# Mutating an antibody against ribosomal protein eL33

The target is large ribosomal subunit protein eL33 from the Asgard group.

Target sequence: MSNNEVLKGRKGVVTSYRRGKHKQHTNQVLLKFNEIDSRSAASTLIGRRVQWTSPKGNGIQGKIVGLHGNNGVVRASFRRNLPGQAIGTGVKLK

Starting antibody Fv, numbered sequentially along each chain: VH: QVQLQESGPGLVKPSETLSLTCAVSGYSISSFAASGWIRQPPGKGLEWIGSIFQLGITLYNPSLKSRVTISVDTSKNQFSLKLSSVTAADTAVYYCAGLLRGERKLQNWGQGTLVTVSS VL: QSVLTQPPSVSAAPGQKVTISCSGSSSNIGGYYVSWYQQLPGTAPKRLIYDDNKRASGIPDRFSGSKSGTSATLGITGLQTGDEADYYCGTLDSSGSWVFGGGTKLEIK

Modelled complex:
């Protein structure tokens, strides 16, 4: 079974917002996905698309652009800023 | 008014499992953005143990993660900590805390409970 | 060793002002929002500042927070004897972990 097929639809959560030093907007957030618990496992997620879904069902798409730390956390860049209260809300891998 | 209260044994023997429960009142635990545990050894600083988010997704302090389990019981409006294979170094005041969704400035902590690891 | 470095102690007279520093790196303070906590003797920590510079509910404006690069600063003006406490900086890091500074004891002399 390919790694891609195992990962499709994997559930994750927004754990924090990234704050850039320039202070212009950042649409980057940290995500933690279920059963992705190491840096090596998280590296397989680089380049994959993700979707955050609002309570109303509207989606915002993003892309995994980096790794953070050794616990499987990844950094994602979304097409638009997520709402300010998105911490703790769900995302899915595409 | 949101209140968090830790409970569990105050004395645990070395090599055993430390088990604590955080009871939440005045707010539904399923509505927290995150629920977590922090500890403080006597006379020392704060150490984050771990957090649990929606969908049962957890993050643990890397130095503890092989020994830590955090879980939620929504029917009892409680969350818990289990720390296995304890030693004297795990003696600390243990705090539970919750981050309320929709109110980033509101972070509620319990009063803390001392757990001593001793024979 | 704490990832976030704070001075072990600071002191000042009543009515004066102090700052407490918190030095980190691009993987924590430089990239994430900083909070500041007050811990009075025998009590649980209380959050004073969140999002680098915003006061938590009920915190008087003589407490302030700021950040420059990878360093954060808590400012306290009009010092009162009730401010004698331990102060901690805290932030999420790049793994989503919470990290705290080692704490600074504020003595009011």
């Amino acid at each position: 079974m390919s790694n891609n097929e195992v990962l499709k639809g994997r559930k994750g959560v927004v754990t924090s917002y990234r704050r850039g030093k320039h202070k212009q907007h950042t649409n980057q957030v940290l995500l933690k996905f279920n059963e992705i618990d190491s840096r090596s496992a998280a590296s397989t997620l680089i380049g994959r698309r993700v979707q955050w879904t609002s309570p109303k069902g509207n989606g915002i798409q993003g892309k995994i652009v980096g790794l953070h730390g050794n616990n499987g956390v990844v950094r994602a860049s979304f097409r638009r800023n997520l709402p300010g209260q998105a911490i703790g809300t769900g995302v899915k891998l595409k | 008014q949101v209140q968090l209260q830790e409970s569990g044994p105050g004395l645990v023997k070395p090599s055993e499992t430390l088990s604590l429960t955080c009871a939440v009142s005045g707010y539904s635990i399923s509505s927290f953005a995150a629920s977590g545990w922090i500890r403080q050894p006597p006379g020392k600083g704060l150490e984050w143990i771990g957090s649990i988010f929606q969908l049962g997704i957890t993050l643990y302090n890397p130095s503890l993660k092989s020994r830590v389990t955090i879980s939620v019981d929504t029917s009892k409006n409680q969350f818990s900590l289990k720390l296995s294979s304890v030693t004297a170094a795990d003696t600390a005041v243990y705090y539970c805390a919750g981050l309320l969704r929709g109110e980033r400035k509101l972070q509620n902590w319990g009063q803390g409970t001392l757990v001593t690891v001793s024979s | 060793q704490s990832v976030l470095t704070q001075p072990p102690s600071v002191s000042a007279a009543p009515g004066q002002k102090v700052t407490i520093s918190c030095s980190g790196s691009s993987s924590n303070i430089g990239g994430y929002y900083v909070s500041w906590y007050q811990q009075l003797p025998g009590t649980a920590p209380k959050r004073l500042i969140y999002d680098d510079n915003k006061r938590a509910s009920g915190i008087p404006d003589r407490f302030s927070g700021s950040k420059s690069g990878t360093s954060a600063t808590l400012g306290i003006t009009g010092l009162q004897t009730g401010d004698e406490a331990d102060y901690y900086c805290g932030t999420l890091d790049s793994s989503g972990s919470w990290v705290f500074g080692g704490g600074t004891k504020l003595e009011i002399k």

All structures and binding effects described here are predicted by computer, and none has been measured.

## 1. What does heavy p.Gln54Leu + p.Leu59Ser + p.Gly102Thr do?

Predicted binding is much weaker, so the starting design remains the current lead. There, heavy Gln54 rests on target Gly88, heavy Leu59 covers target Thr15, Lys32 and Val73, and the heavy Gly102 backbone hydrogen-bonds to target Gln85. Serine may be too small to replace leucine, but the mutant cannot be placed reliably on the target.

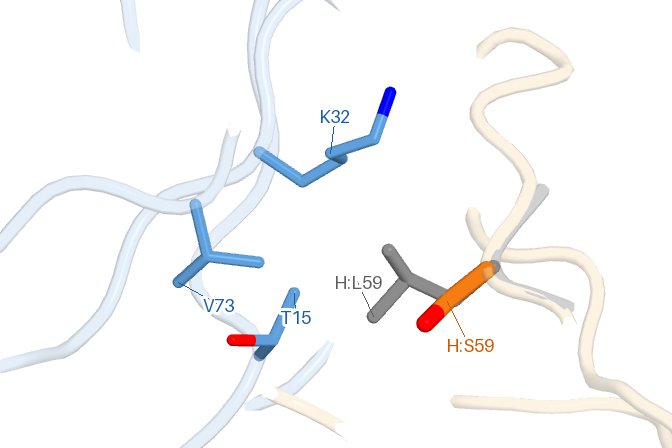
Heavy p.Leu59Ser, with the old side chain gray, the new one orange, and target Thr15, Lys32 and Val73 blue. Here and below, any dashes link polar atoms that lie close in one sampled model; the text goes by what most predictions agree on, which may be fewer bonds.

## 2. How does light p.Tyr32Met + p.Ser94Gly + p.Ser95Asn fare?

It is expected to help and becomes the current lead. Light Met32 keeps tyrosine's contact with target Leu30 and trades target Arg18 for His68. Light Gly94 replaces serine's packing against target His68 with a backbone-to-backbone hydrogen bond to target Gly69. Where serine only grazed the surface, light Asn95 hydrogen-bonds to target Asn70 and, through its backbone, to target Asn71. These bonds plausibly anchor the loop, though the mutations share the credit.

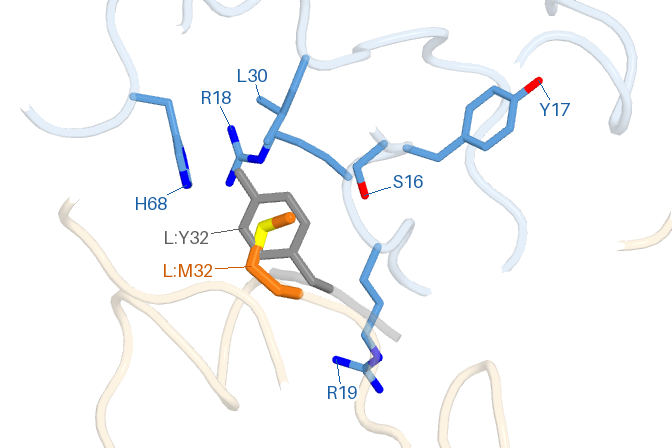
Light p.Tyr32Met near target Arg18, Leu30 and His68.

## 3. What follows from heavy p.Phe32Leu + light p.Met32Asn?

The pair is predicted to be harmful. Heavy position 32 has no lasting target contact either way. Light Asn32 gives up methionine's packing against target Leu30 and His68 and merely brushes target Arg18, suggesting that a short polar side chain suits this partly hydrophobic patch poorly.

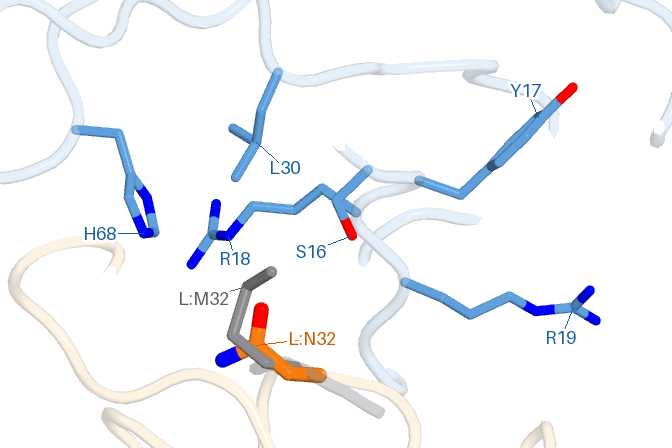
Light p.Met32Asn beside target Arg18, Leu30 and His68.

## 4. What about light p.Tyr33Phe + p.Ser97Lys?

This is expected to hurt badly, and no dependable complex emerges. In the current lead, light Tyr33 lies against target Tyr17 and Arg19, while light Ser97 skims target Asn71. Either the missing tyrosine hydroxyl or the long, charged lysine could be responsible.

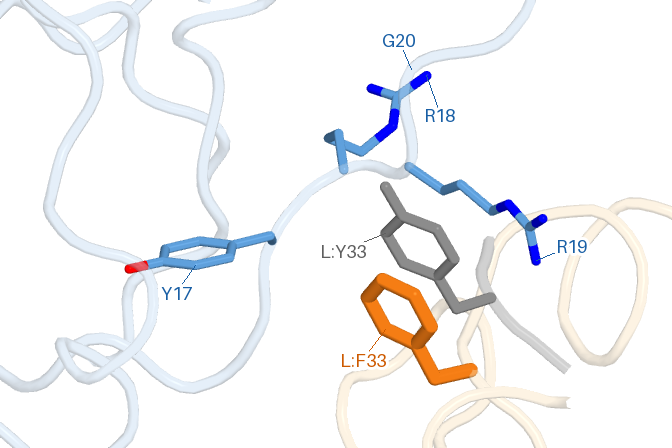
Light p.Tyr33Phe with target Tyr17 through Gly20.

## 5. How does heavy p.Thr58Glu + light p.Gly31Gln compare?

Predicted binding is far weaker, with the mutant's placement unresolved. Beforehand, heavy Thr58 grazes target Lys32, and light Gly31 bonds backbone to backbone with target Arg19. Glutamine might disturb the loop shape behind that bond, although the glutamate could also contribute.

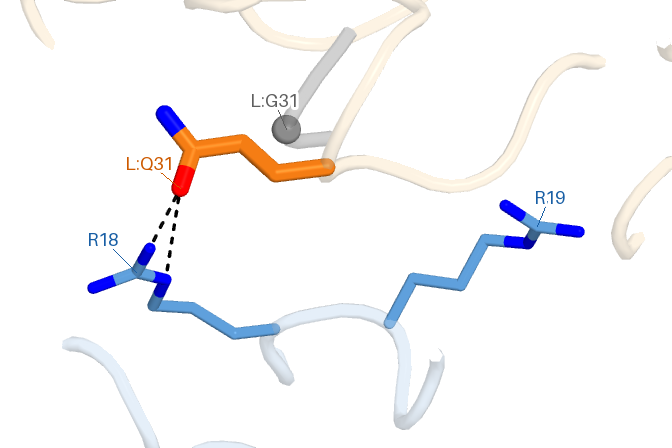
Light p.Gly31Gln beside target Arg18 and Arg19.

## 6. What happens with heavy p.Ile57Pro + p.Arg101Glu?

The mutations are predicted to be very harmful, leaving no trustworthy bound structure. In the current lead, heavy Ile57 sits against target Gly12, Val13 and Lys32, and heavy Arg101 lightly meets the region around target Gly88. Proline may distort the former contact, while glutamate reverses the charge at the latter.

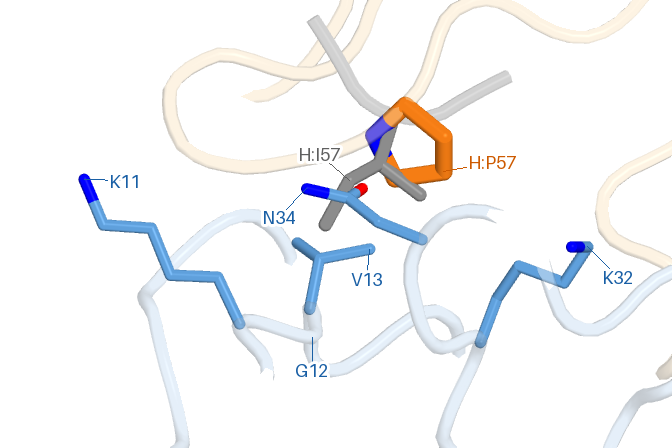
Heavy p.Ile57Pro near target Gly12, Val13 and Lys32.

## 7. What is the effect of heavy p.Ala33Ile + light p.Met32Asp?

It is expected to hurt greatly, and the mutant finds no convincing fit. Previously, heavy Ala33 touches target Ile87, and light Met32 packs against target Leu30 and His68. Isoleucine could crowd the first site, and aspartate would bring charge to a hydrophobic neighbor at the second.

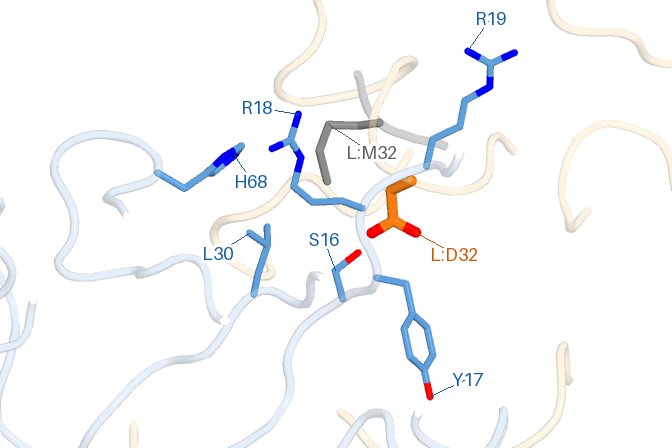
Light p.Met32Asp, overlaid on the current lead's pose, near target Leu30 and His68.

## 8. How does heavy p.Arg104Asp + light p.Asp52Leu + light p.Asp93Gly do?

Predicted binding is weaker. Heavy Asp104 loses arginine's packing against target Tyr17 and Ile87, light Leu52 loses the salt bridge to target Arg19, and light Gly93 no longer bonds through its backbone to target His68. The bond between light Gly31 and target Arg19 also disappears. These uncompensated losses probably add up.

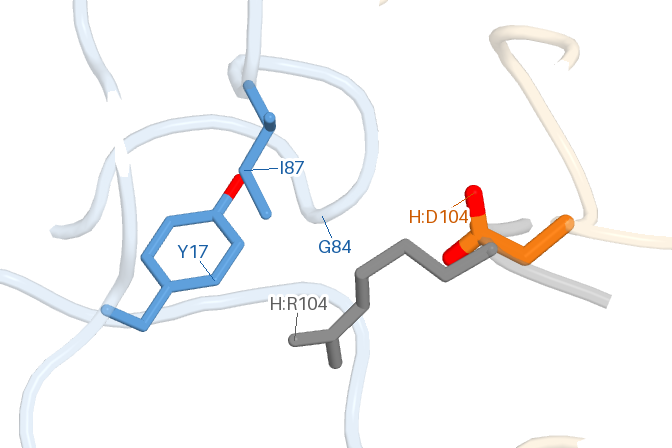
Heavy p.Arg104Asp with target Tyr17, Gly84 and Ile87.

## 9. What comes of heavy p.Glu103Pro + light p.Asp52Ile + light p.Leu92Ile?

Predicted binding is much stronger, making this the current lead. Light Ile52 exchanges the salt bridge for packing against target Arg19, whose side chain has a hydrocarbon stem. Light Ile92 firms up a faint contact with target Ser16, and heavy Pro103 just reaches target Gln85.

Elsewhere, heavy Gln54, heavy Arg101 and light Lys67 gain hydrogen bonds to the backbones of target Gly88, Ile87 and Arg19, respectively. The lysine's positive charge also stops crowding that arginine. Together these changes may outweigh the lost salt bridge and lost contacts with target Asn71 and Val73.

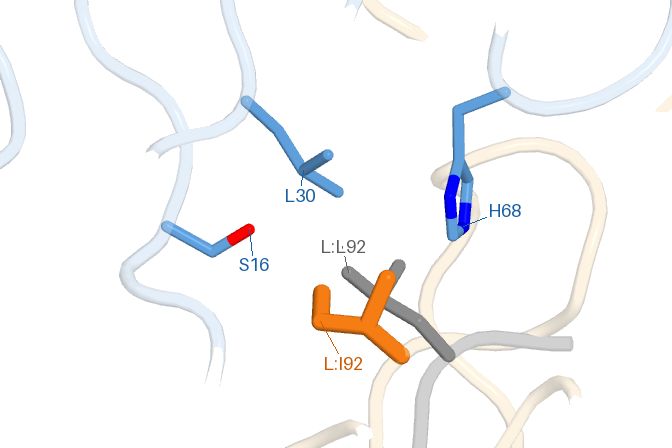
Light p.Leu92Ile near target Ser16, Leu30 and His68.

## 10. What does heavy p.Leu55Gly + light p.Trp98Thr change?

The pair is predicted to be helpful and joins the current lead. Heavy Gly55 drops leucine's contact with target Lys11, while light position 98 has no steady contact before or after. Heavy Leu59 regains target Val73, and heavy Tyr60 and Lys65 bond to target Asn71, but contacts with target Thr15, Ser16 and Ile87 are lost. The benefit seems indirect, perhaps from loops resettling.

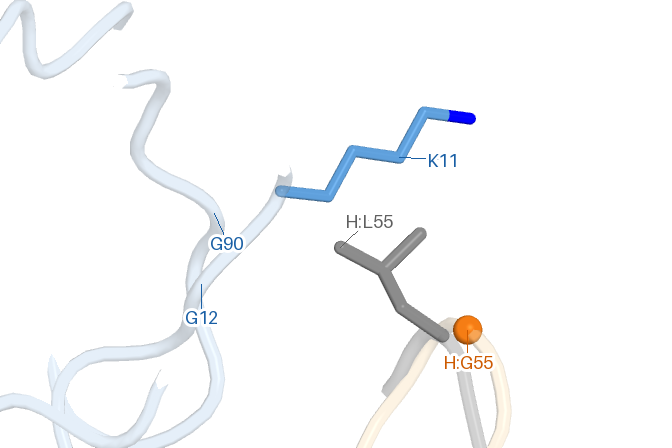
Heavy p.Leu55Gly beside target Lys11, Gly12 and Gly90.

## 11. How does light p.Ile52Arg + p.Asn95Ser turn out?

It is expected to hurt severely. Light Arg52 still touches target Arg19 but brings like charges together, and repulsion may explain why light Met32 and Lys67 lose their bonds to that residue's backbone. Light Ser95 also lacks asparagine's hydrogen bond to the target Asn70 backbone.

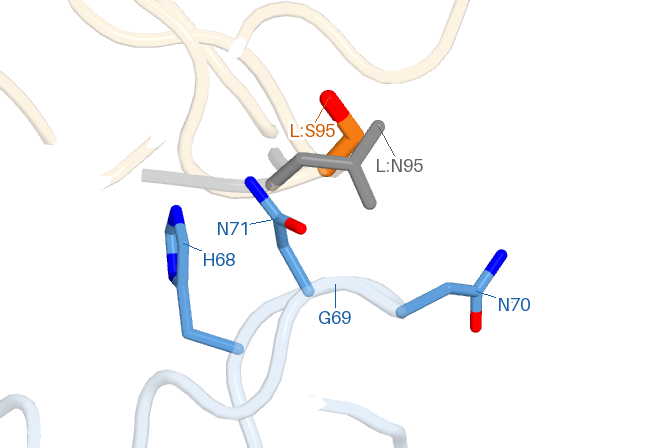
Light p.Asn95Ser with target His68 through Asn71.

## 12. What about heavy p.Leu59Met + light p.Gly30Ser + light p.Ile52Leu?

Predicted binding is much weaker, with no reliable docking arrangement. In the current lead, heavy Leu59 meets target Lys32 and Val73, light Gly30 skims target Arg19 through Lys21, and light Ile52 leans on target Arg19. The substitutions are chemically mild, so exact shape may matter, but the cause is unresolved.

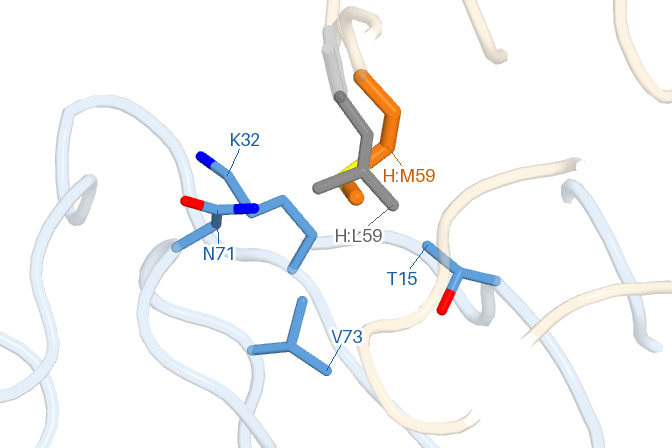
Heavy p.Leu59Met near target Thr15, Lys32 and Val73.

## 13. What results from heavy p.Ile57Leu + light p.Gly31Pro + light p.Gly94Ser?

This set is predicted to be very harmful. Each mutated position keeps its contacts, including the light chain's backbone bonds to target Arg19 and Gly69. However, heavy Gln54, Tyr60 and Lys65 lose hydrogen bonds to target Gly88, Asn71 and Asp37, respectively, suggesting a shift in the wider fit.

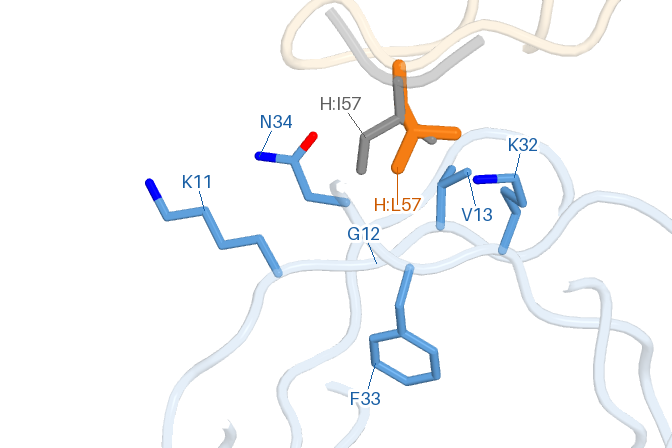
Heavy p.Ile57Leu beside target Gly12, Val13, Lys32 and Asn34.

## 14. How does heavy p.Ile57Glu + light p.Asn95His + light p.Gly96Asn fare?

Predicted binding is far weaker, and the complex is too uncertain to interpret. Glutamate would put charge where heavy Ile57 covers target Gly12, Val13, Lys32 and Asn34. The larger light residues might disrupt the bond to target Asn70 or crowd target Leu30, His68 and Val73, which light Gly96 brushes.

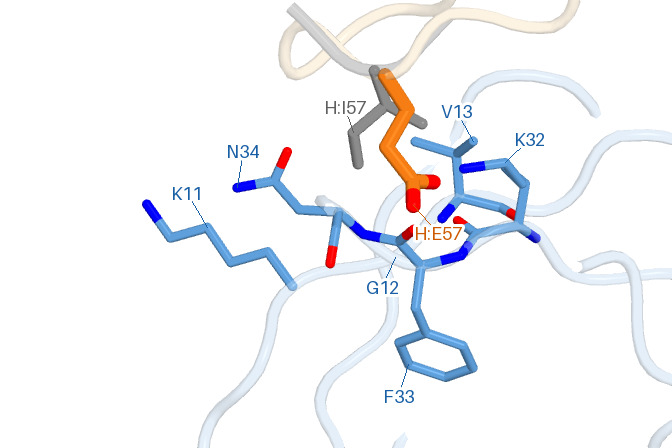
Heavy p.Ile57Glu, overlaid on the current lead's pose, near target Val13 and Lys32.

## 15. What does heavy p.Gly102Ile + light p.Gly30Glu + light p.Ile52Trp do?

It is expected to hurt. Heavy Ile102 and light Glu30 remain as peripheral as the glycines they replace, and light Trp52 still lies against target Arg19. Heavy Arg104 takes over from heavy Lys105 in bonding to target Gly84. These contacts do not explain the decline.

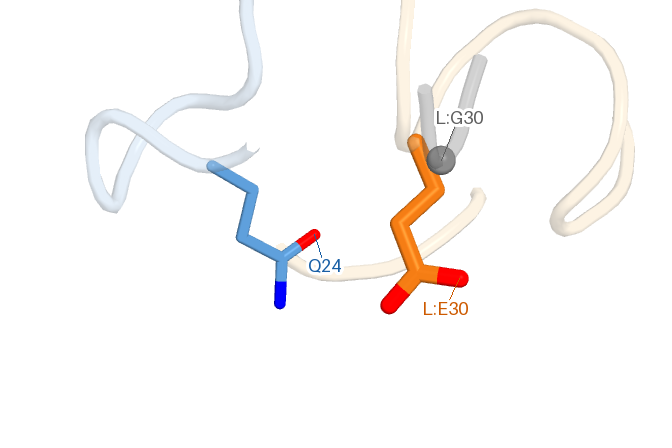
Light p.Gly30Glu with target Gln24.

## 16. What happens with heavy p.Ala33Pro + light p.Ile52Asn + light p.Gly94Ala?

The combination is predicted to be highly harmful. Heavy Pro33 stays marginal and light Ala94 keeps the backbone bond to target Gly69, but light Asn52 hardly reaches target Arg19. Bonds from light Met32 to target Arg19, and from heavy Gln54 and Arg101 to target Gly88, vanish. A bond gained between heavy Gly102 and target Gln85 apparently cannot compensate.

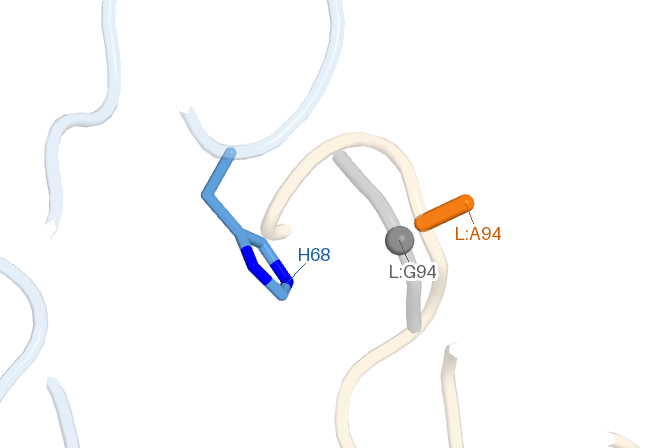
Light p.Gly94Ala beside target His68.

## 17. How does light p.Met32Asn + p.Ile52Asn + p.Gly94Ser compare?

Predicted binding is much weaker. Light Ser94 retains the bond to target Gly69, but light Asn32 loses close packing against target Arg18 and Leu30 and the backbone bond to target Arg19. Light Asn52 leaves that arginine, and light Lys67 trades its bond there for a like-charge encounter. A loosened hold around target Arg19 is a plausible cause.

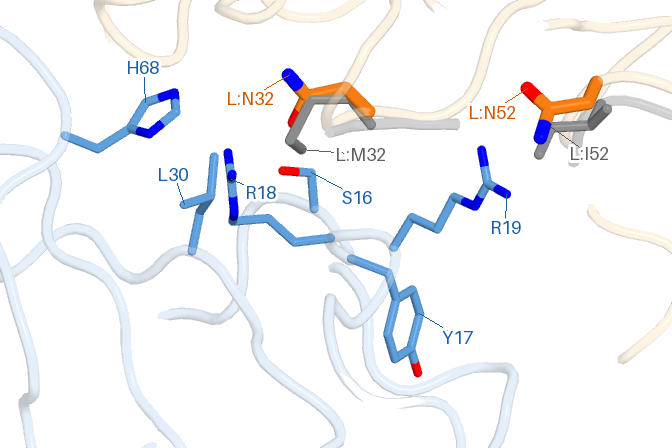
Light p.Met32Asn + p.Ile52Asn near target Arg18, Arg19 and Leu30.

## 18. What follows from heavy p.Gln54Phe + heavy p.Ile57Ser + light p.Gly94Gln?

This is expected to hurt greatly. Heavy Phe54 cannot supply glutamine's hydrogen bond to target Gly88, and heavy Arg101 loses its own there. Heavy Ser57 still touches target Lys32 and bonds to target Asn34, but uncovers target Gly12 and Val13. Light Gln94 keeps its backbone bond, so the visible losses lie on the heavy chain, though any of the mutations could contribute.

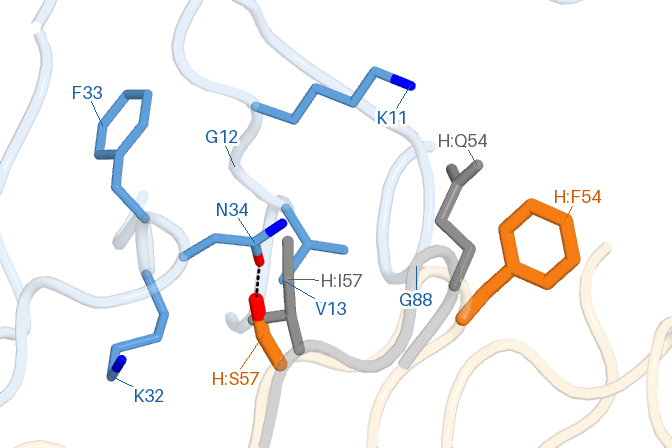
Heavy p.Gln54Phe + p.Ile57Ser with target Val13, Lys32, Asn34 and Gly88.

## What does this target want from a binder?

The best design is mutant 10, with predicted binding much stronger than the start's. It carries heavy p.Leu55Gly + p.Glu103Pro and light p.Tyr32Met + p.Asp52Ile + p.Leu92Ile + p.Ser94Gly + p.Ser95Asn + p.Trp98Thr.

Final sequence: VH: QVQLQESGPGLVKPSETLSLTCAVSGYSISSFAASGWIRQPPGKGLEWIGSIFQGGITLYNPSLKSRVTISVDTSKNQFSLKLSSVTAADTAVYYCAGLLRGPRKLQNWGQGTLVTVSS VL: QSVLTQPPSVSAAPGQKVTISCSGSSSNIGGMYVSWYQQLPGTAPKRLIYDINKRASGIPDRFSGSKSGTSATLGITGLQTGDEADYYCGTIDGNGSTVFGGGTKLEIK

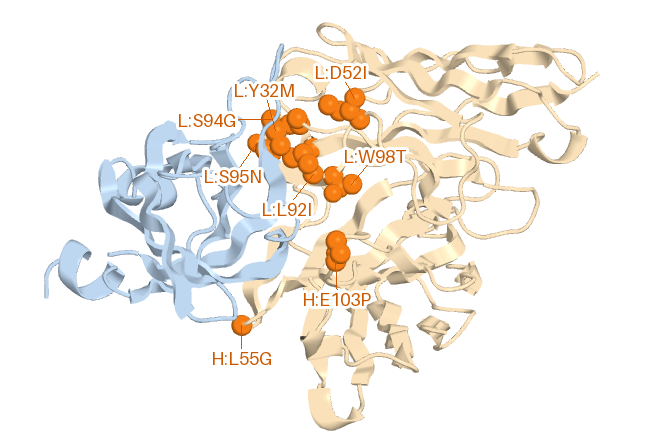
The final complex, with the target pale blue, the binder pale orange and side chains that differ from the start as orange spheres.

Because the mutations come in groups, preferences at single positions are inferences. Around target Arg19 and Leu30, the predictions favor hydrophobic and aromatic packing from light Met32, Tyr33 and Ile52, with light Gly31, Met32 and Lys67 bonding to the arginine's backbone. Along target His68 to Asn70, they favor hydrogen bonds from light Asp93, flexible Gly94 and the amide-bearing Asn95.

On the heavy chain, they favor nonpolar Phe53, Ile57 and Leu59 over the target strands carrying Val13, Thr15 and Lys32. Long hydrogen-bond donors at heavy Gln54, Lys65, Arg101 and Lys105 reach the target backbone at Asp37, Gly84 and Gly88.

The predictions argue against short polar residues at light 32, arginine or asparagine at light 52, and replacing heavy Ile57 or light Gly31 or Gly94. Even isoleucine-to-leucine swaps appear only in mutants with weaker predicted binding, so the favored course is to preserve shape as well as chemistry.